# Nanobody Recognition of an Archaeal OB Domain

The site considered here, on an archaeal OB domain-containing protein, poses a problem of mixed chemistry. Its strands and loops place tryptophans alongside arginines and small polar residues, so a binder must cover broad aromatic surfaces while accommodating charges and hydrogen-bonding groups otherwise satisfied by water.

The target sequence is: MKAKDLRAESKVDSIELTVTSKGEVREFSSRSGAVGKVCDCKVKDADGDELQVTLWNEEIERVQANDRIRISNGWVREWRGNLQVSAGRYGRLEVLK

The starting nanobody sequence is: QVQLQESGGGLVQAGGSLRLSCAASGNFIRDRPVGWYRQAPGKERELVAGITSGGRTDYADSVKGRFTISRDNAKNTVYLQMNSLKPEDTAVYYCAVALFTLPDGDEIYAYWGQGTQVTVSS

Here is the predicted structure of the unmutated complex.
């Protein structure tokens, strides 16, 4: 899938992205009581379309700027015209070679 | 960059009331889930009230019936009305905005204000 195919509030089966920059690491608390760390990253797809990816906990250390990644079974949110994708609890983030 | 600012804290006698406010620059808070957390010294931060993007509210049992969370979209502000305050309500209160909502509805709060102190004297 490409960024142009994504819809807010929907699942993404598989998308490949290149990380352009990592944002600030933030602590989170979930409504269900989980705690941990998150980091928003700026990314782009092969067409150069920009979006954001949320990295969770150990994913933060696995992913660096300029890495190619794949998110499978991810979830899409939109905020102020910007798409945000996360693997979340049930998806998978892989760093590609 | 998100800038959240809490206000309305202070010292109040037991049985009294306070209204906390949480504002962000621009329209950041609009259409995002917001929660109020509190943290007393030596305790873990706990969620006391939440409001969804659609306006549904929920509360911790310890504050249900006494605290009310509300949103004013015209002012881009979220409030926590705290009535019938007790000494055990003494804490730093934090406004938190969700970064992401998971498919199961779990809200991930990752944008935090600096906190406002509420002290309830006996």
């Amino acid at each position: 899938m490409k960024a142009k195919d994504l819809r807010a509030e929907s699942k993404v089966d598989s998308i490949e992205l290149t990380v352009t920059s990592k944002g600030e690491v933030r602590e989170f608390s979930s409504r269900s009581g989980a705690v941990g760390k998150v980091c928003d990253c700026k990314v782009k797809d092969a067409d150069g379309d920009e979006l954001q990816v949320t990295l969770w906990n150990e994913e933060i250390e696995r992913v660096q700027a300029n890495d190619r990644i794949r998110i499978s079974n991810g979830w899409v949110r939109e905020w102020r015209g910007n798409l945000q994708v996360s693997a979340g609890r049930y998806g998978r983030l892989e760093v590609l070679k | 960059q998100v800038q959240l600012q809490e206000s309305g804290g202070g010292l109040v006698q037991a049985g009294g009331s306070l209204r906390l406010s949480c504002a962000a620059s621009g329209n950041f808070i609009r259409d995002r889930p917001v929660g109020w957390y509190r943290q007393a010294p030596g305790k873990e931060r706990e969620l006391v009230a939440g409001i969804t993007s659609g306006g549904r509210t929920d509360y911790a049992d310890s504050v249900k019936g006494r605290f009310t969370i509300s949103r004013d979209n015209a002012k881009n502000t979220v409030y926590l009305q705290m009535n019938s305050l007790k000494p055990e309500d003494t804490a730093v209160y934090y406004c938190a905005v969700a970064l992401f909502t998971l498919p199961d509805g779990d809200e991930i709060y990752a944008y935090w204000g600096q906190g406002t102190q509420v002290t309830v004297s006996s």

Residues are numbered sequentially along each chain, without an antibody numbering scheme. All structures and effects come from computational comparison of predicted interfaces, and none is measured. Each variant is built on, and compared with, the best design so far, called the current lead.

## 1. R30M in CDR1

R30M gives a better predicted binder and becomes the current lead. The binder's Arg30 only grazes target Trp79, and Met30 is similarly marginal against target Arg80. Elsewhere, binder Gln1, Asn27 and Leu99 gain contacts with target Glu24, Arg80 and Thr54, respectively. Removing a positive charge near an arginine-bearing loop may let CDR1 settle more comfortably.

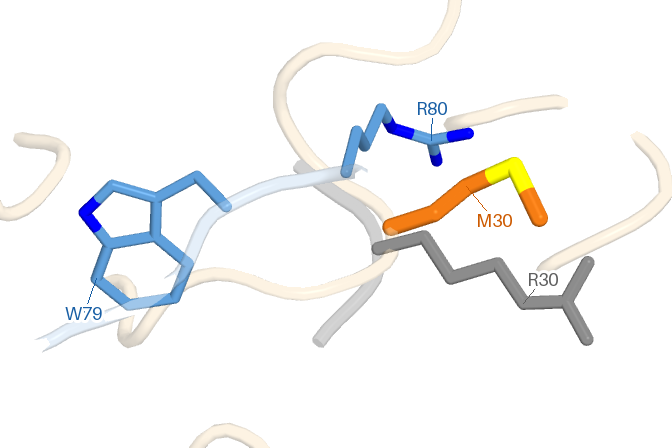
R30M near target Trp79 and Arg80, with the old side chain gray, the new one orange and target residues blue. In every panel, a dashed line is a polar contact in that particular model; only those that persist from model to model count as bonds in the text.

## 2. F100G in CDR3

With F100G, the nanobody is far less likely to bind, by the model. Its Phe100 lies against target Trp56, Trp75, Arg77, Gln84 and Ser86, whereas glycine makes no lasting contact. Binder Leu102 reaches Trp56, but Leu99 loses target Asp40 and Thr54. The phenyl ring appears to anchor CDR3 on this partly aromatic surface.

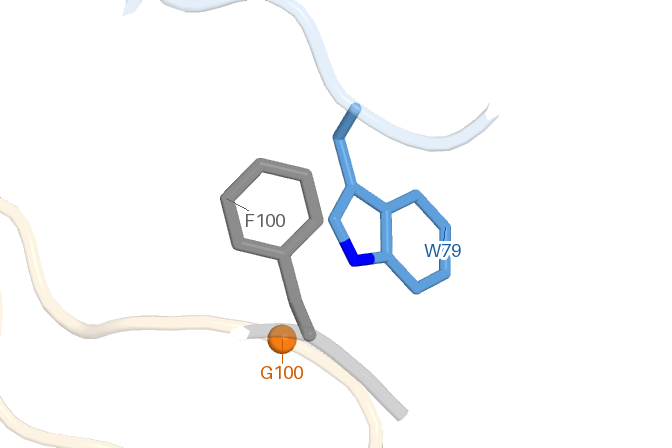
F100G, with the old binder superimposed on the new pose and target Trp79 drawn.

## 3. G50A in CDR2

G50A leaves predicted binding essentially unchanged and is not carried forward. Glycine and alanine alike only brush target Arg31, so the added methyl group seems tolerated without being useful. Binder Asn27 loses its contact with target Arg80 at no evident cost.

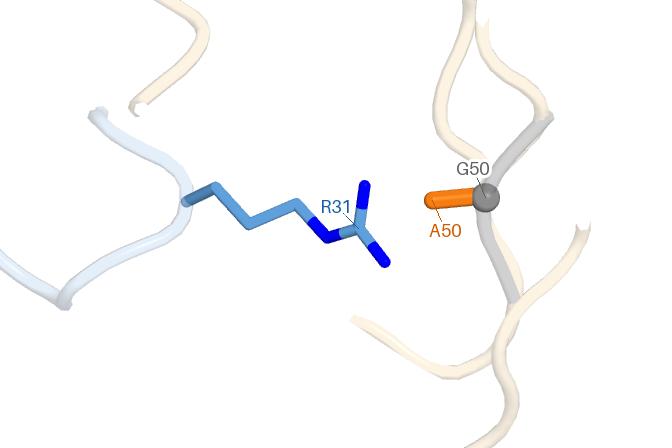
G50A beside target Arg31.

## 4. E107R in CDR3

E107R is expected to reduce affinity. The binder's Glu107 forms a salt bridge with target Arg31, packs against it and shares a main-chain hydrogen bond with it. Arg107 keeps the packing and the bond but brings a positive charge up to another. Exchanging attraction for repulsion is the likely cause, although binder Gln1 and Leu99 also lose contacts.

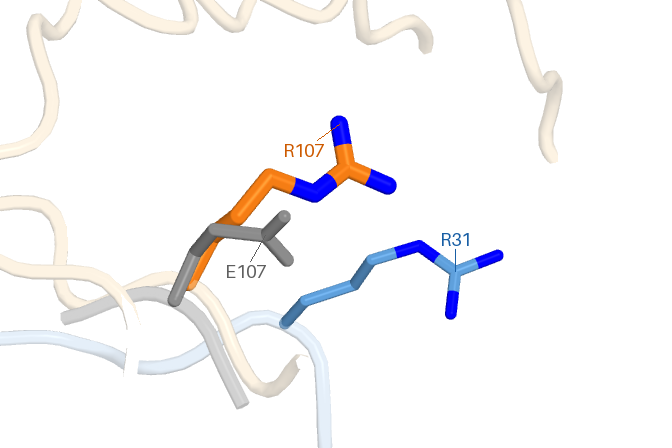
E107R and target Arg31.

## 5. Y109R in CDR3

The Y109R variant is a poorer predicted binder. Binder Tyr109 packs against and hydrogen-bonds to target Arg31, while its backbone pairs with target Ser29. Arginine preserves the pairing and packing but replaces the hydrogen bond to Arg31 with a close approach of like charges. A neutral aromatic ring is probably the more suitable neighbor for that guanidinium group.

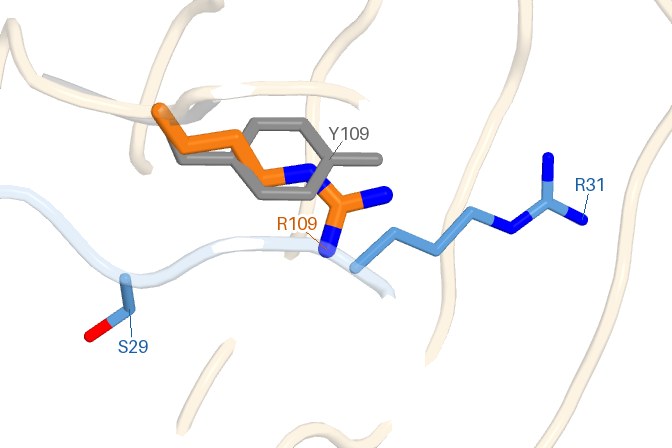
Y109R with target Ser29 and Arg31.

## 6. D106E in CDR3

Predicted binding is reduced by D106E. The binder's Asp106 hydrogen-bonds to target Ser30 and Ser32 and to the backbone of Arg31 and Ser32, and forms a salt bridge with target Arg89. Glutamate retains most of this network but loses the bond to the Arg31 backbone, and binder Glu107 and Tyr109 no longer pack on Arg31. The extra methylene may displace the surrounding loop.

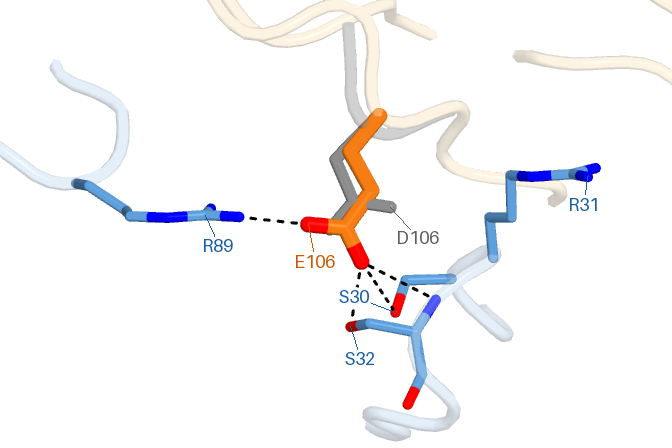
D106E among target Ser30, Arg31, Ser32 and Arg89.

## 7. Y109Q in CDR3

Y109Q is expected to hurt binding considerably. Glutamine keeps the main-chain bond to target Ser29 but loses the tyrosine's packing and hydrogen bond with target Arg31. Because glutamine is neutral, repulsion cannot be the whole story at this position, and loss of the ring is the explanation that both substitutions share.

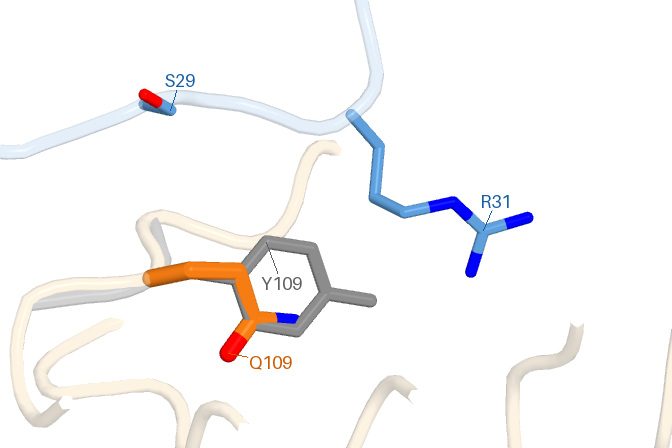
Y109Q with target Ser29 and Arg31.

## 8. P103V in CDR3

By the model, P103V makes the nanobody less likely to bind. Proline and valine both rest on target Trp75, so the direct contact does not explain the result. Binder Leu99 loses target Asp40 and Thr54, while Phe100 picks up Thr54. This shift suggests that proline's constrained backbone helps to shape the loop.

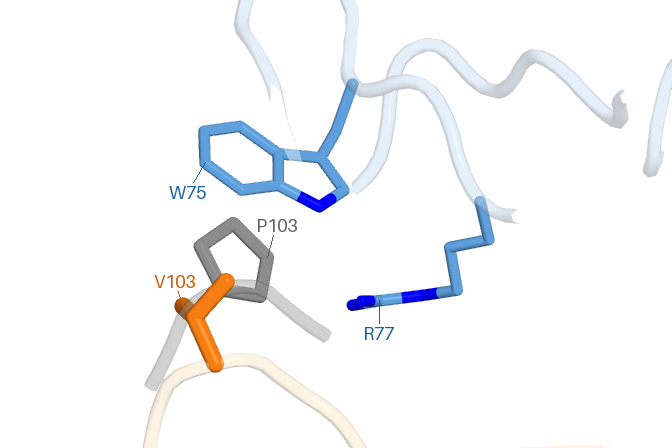
P103V near target Trp75 and Arg77.

## 9. T101V in CDR3

T101V is expected to enhance affinity, and this variant becomes the current lead. Binder Thr101 packs on target Arg77. Val101 keeps that contact, adds packing on target Trp79 and hydrogen-bonds to Arg77 through its backbone. Replacing a hydroxyl with a methyl changes the shape little, but plausibly suits the indole ring and the aliphatic stem of the arginine.

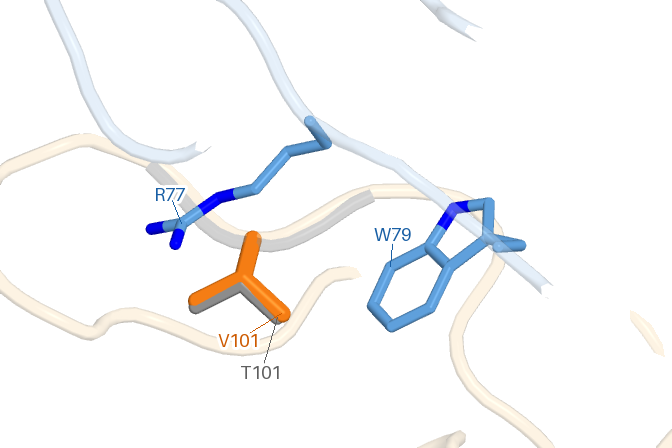
T101V with target Arg77 and Trp79.

## 10. F100W in CDR3

F100W yields a much poorer predicted binder. Tryptophan touches the same target residues as phenylalanine and also reaches Val85. However, binder Leu99 and Leu102 lose their backbone hydrogen bonds to target Gln84 and Arg77, respectively. The larger ring may prop the loop away from the strands, which together with the glycine result suggests a narrow size preference.

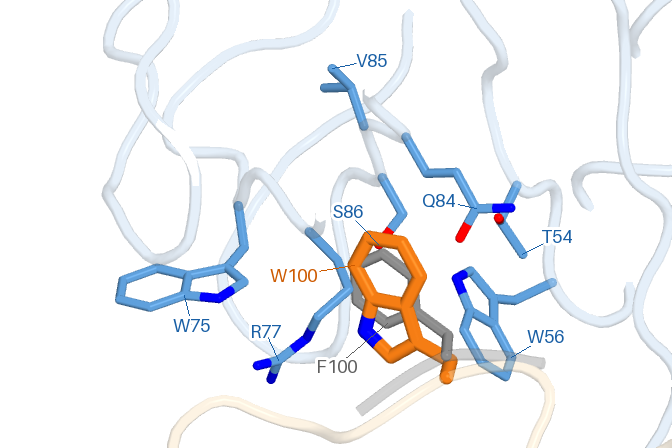
F100W amid target Thr54, Trp56, Trp75, Arg77, Gln84, Val85 and Ser86.

## 11. Y111Q in CDR3

Y111Q sharply reduces predicted binding. The binder's Tyr111 lies against target Arg26, which glutamine scarcely reaches. Binder Leu99 also loses its packing on target Val38, Asp40 and Thr54, and binder Arg32 approaches the like-charged target Arg77. The ring may both offer a flat face to Arg26 and support the base of CDR3.

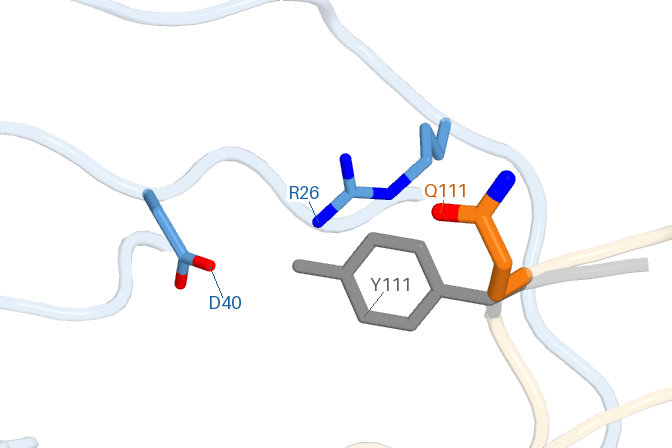
Y111Q near target Arg26 and Asp40.

## 12. Y109R in CDR3

On the lead that now carries Val101, Y109R is far less likely to bind, by the model. Here the only steady target contact of binder Tyr109 is its main-chain bond to Ser29. The variant cannot be placed on the target with confidence, so its contacts offer no explanation. The direction nevertheless agrees with the earlier replacements of this tyrosine.

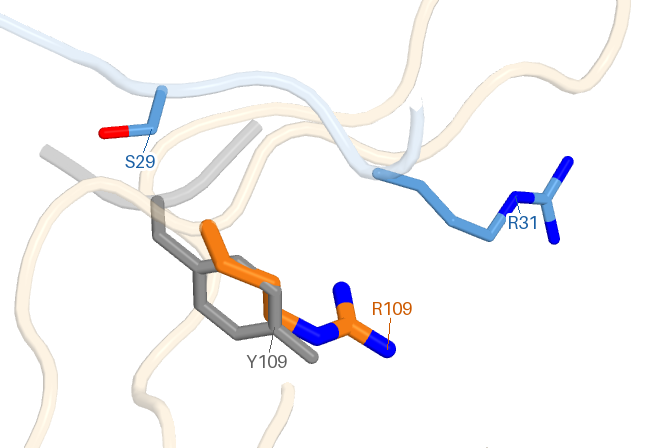
Y109R with target Ser29 and Arg31 drawn.

## 13. L102P in CDR3

A large loss of affinity is expected from L102P. Binder Leu102 packs on target Arg89 and makes a backbone hydrogen bond to target Arg77, while proline holds no stable contact. Binder Leu99 also loses its bond to target Gln84 and some packing. Proline lacks an amide hydrogen and restricts the main chain, either of which could disrupt this segment.

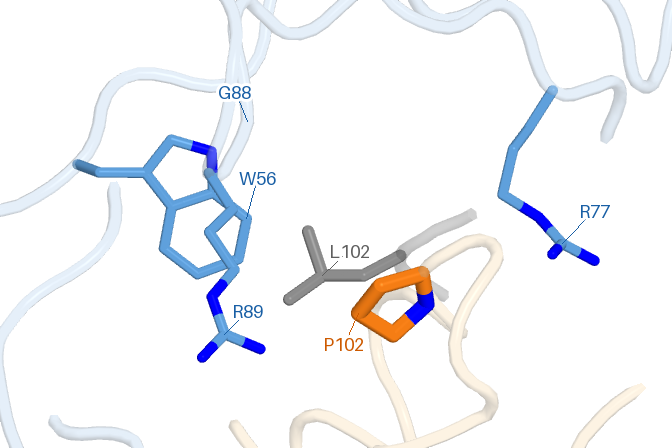
L102P near target Trp56, Arg77, Gly88 and Arg89.

## 14. L99I in CDR3

Predicted binding is improved by L99I, which is carried into the current lead. Like leucine, isoleucine packs on target Val38 and Asp40 and keeps the backbone bond to target Gln84. It gives up target Thr54, while binder Leu102 gains Trp56. This exchange does not clearly explain the gain, though a β-branched side chain may favor an extended backbone against the target strand.

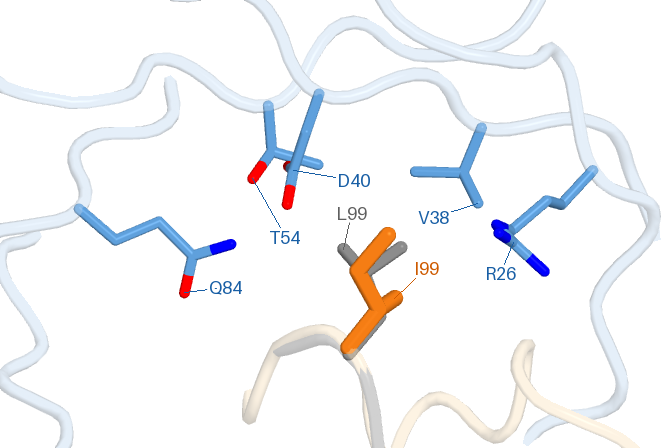
L99I with target Arg26, Val38, Asp40, Thr54 and Gln84.

## 15. R32K in CDR1

R32K produces a far poorer predicted binder. Lysine retains both the positive charge and the packing on target Trp79. Yet binder Asp31 loses Trp79 and its hydrogen bond to the backbone of target Arg80, and binder Asn27 also leaves Arg80. The flat guanidinium group may organize CDR1 in a way that an amine cannot.

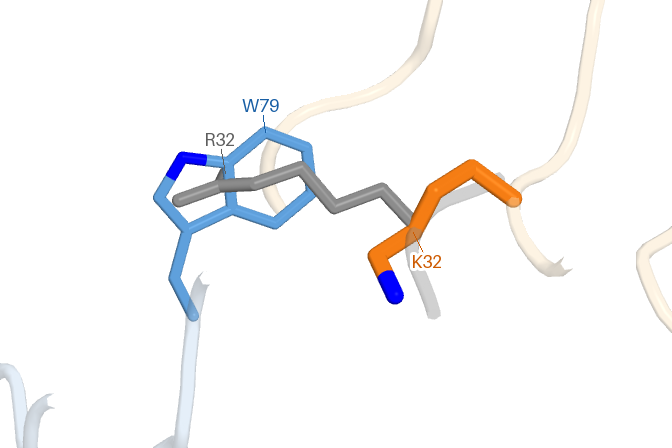
R32K against target Trp79.

## 16. F100G in CDR3

Introduced into the lead with Val101 and Ile99, F100G is expected to hurt greatly. The ring's contacts with target Trp56, Trp75, Arg77, Gln84 and Ser86 give way to glancing ones with Trp79 and Gln84. CDR1 also rearranges, bringing binder Arg32 close to target Arg80. The improved flanking residues apparently cannot compensate for the missing anchor.

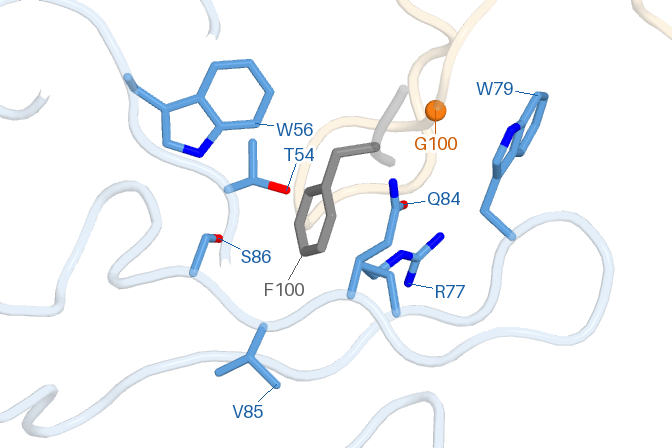
F100G with target Thr54, Trp56, Arg77, Trp79, Gln84, Val85 and Ser86.

## 17. D106G in CDR3

Predicted binding is about the same with D106G, and the current lead is retained. Glycine gives up the aspartate's entire network with target Ser30, Arg31, Ser32 and Arg89. Binder Leu102 loses contacts too, while Phe100 gains target Val85 and Asp104 bonds to target Tyr90. The aspartate's bonds may do little more than repay the cost of shedding water. Removing the side chain could then be harmless even though lengthening it, on an earlier lead, is not.

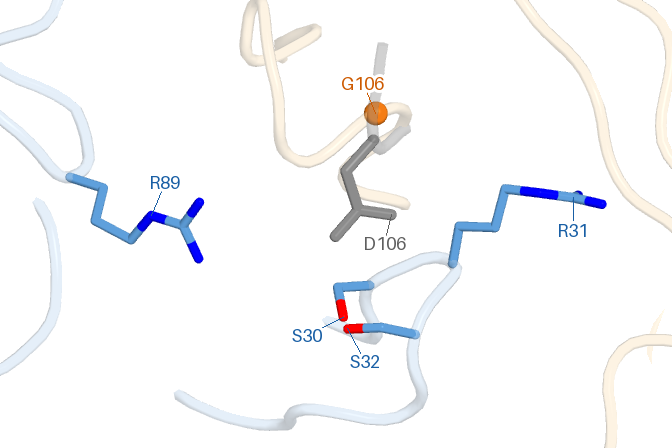
D106G among target Ser30, Arg31, Ser32 and Arg89.

## 18. R32E in CDR1

The model makes R32E much less likely to bind. Glutamate still packs on target Trp79 and adds a salt bridge to target Arg77. As with lysine, however, binder Asn27 and Asp31 lose their hold on the target around Trp79 and Arg80. Since both charges give the same pattern, arginine's shape and hydrogen bonding probably matter more than charge alone.

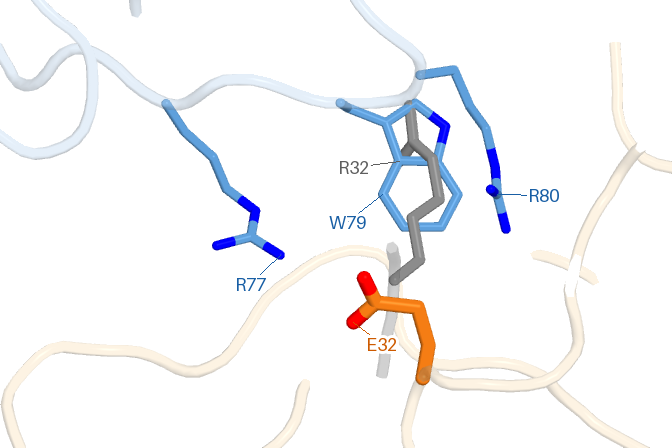
R32E with target Arg77, Trp79 and Arg80.

## The final design and the target's preferences

The best design overall is R30M+T101V+L99I, a far better predicted binder than the starting nanobody, with a confidently modelled interface.

Its sequence is: QVQLQESGGGLVQAGGSLRLSCAASGNFIMDRPVGWYRQAPGKERELVAGITSGGRTDYADSVKGRFTISRDNAKNTVYLQMNSLKPEDTAVYYCAVAIFVLPDGDEIYAYWGQGTQVTVSS

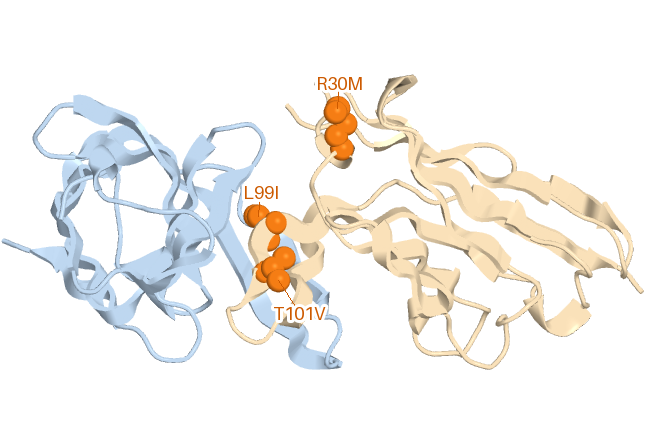
The final complex, with the target pale blue, the binder pale orange and side chains that differ from the start as orange spheres.

The predictions favor an interface carried mainly by CDR3. At its center is binder Phe100, lying against target Trp56 and Trp75 and flanked by the β-branched, nonpolar Ile99 and Val101. Leu102 and Pro103 complete a segment that hydrogen-bonds through its backbone to target Gln84 and Arg77. Further along, the model prefers binder Glu107 opposite target Arg31, Tyr109 beside target Ser29 and Arg31, and Tyr111 against target Arg26. In CDR1 it favors arginine at position 32, against target Trp79, and methionine over arginine at position 30. Binder position 50 accepts alanine, and position 106 accepts aspartate or glycine.

The changes that the predictions disfavor are positive charge near target Arg31, loss of either CDR3 tyrosine, a much smaller or larger residue at binder position 100, proline at 102, valine at 103, glutamate at 106, and lysine or glutamate at 32. An added contact is no guarantee of better predicted binding, particularly when neighboring residues lose their hydrogen bonds to the target.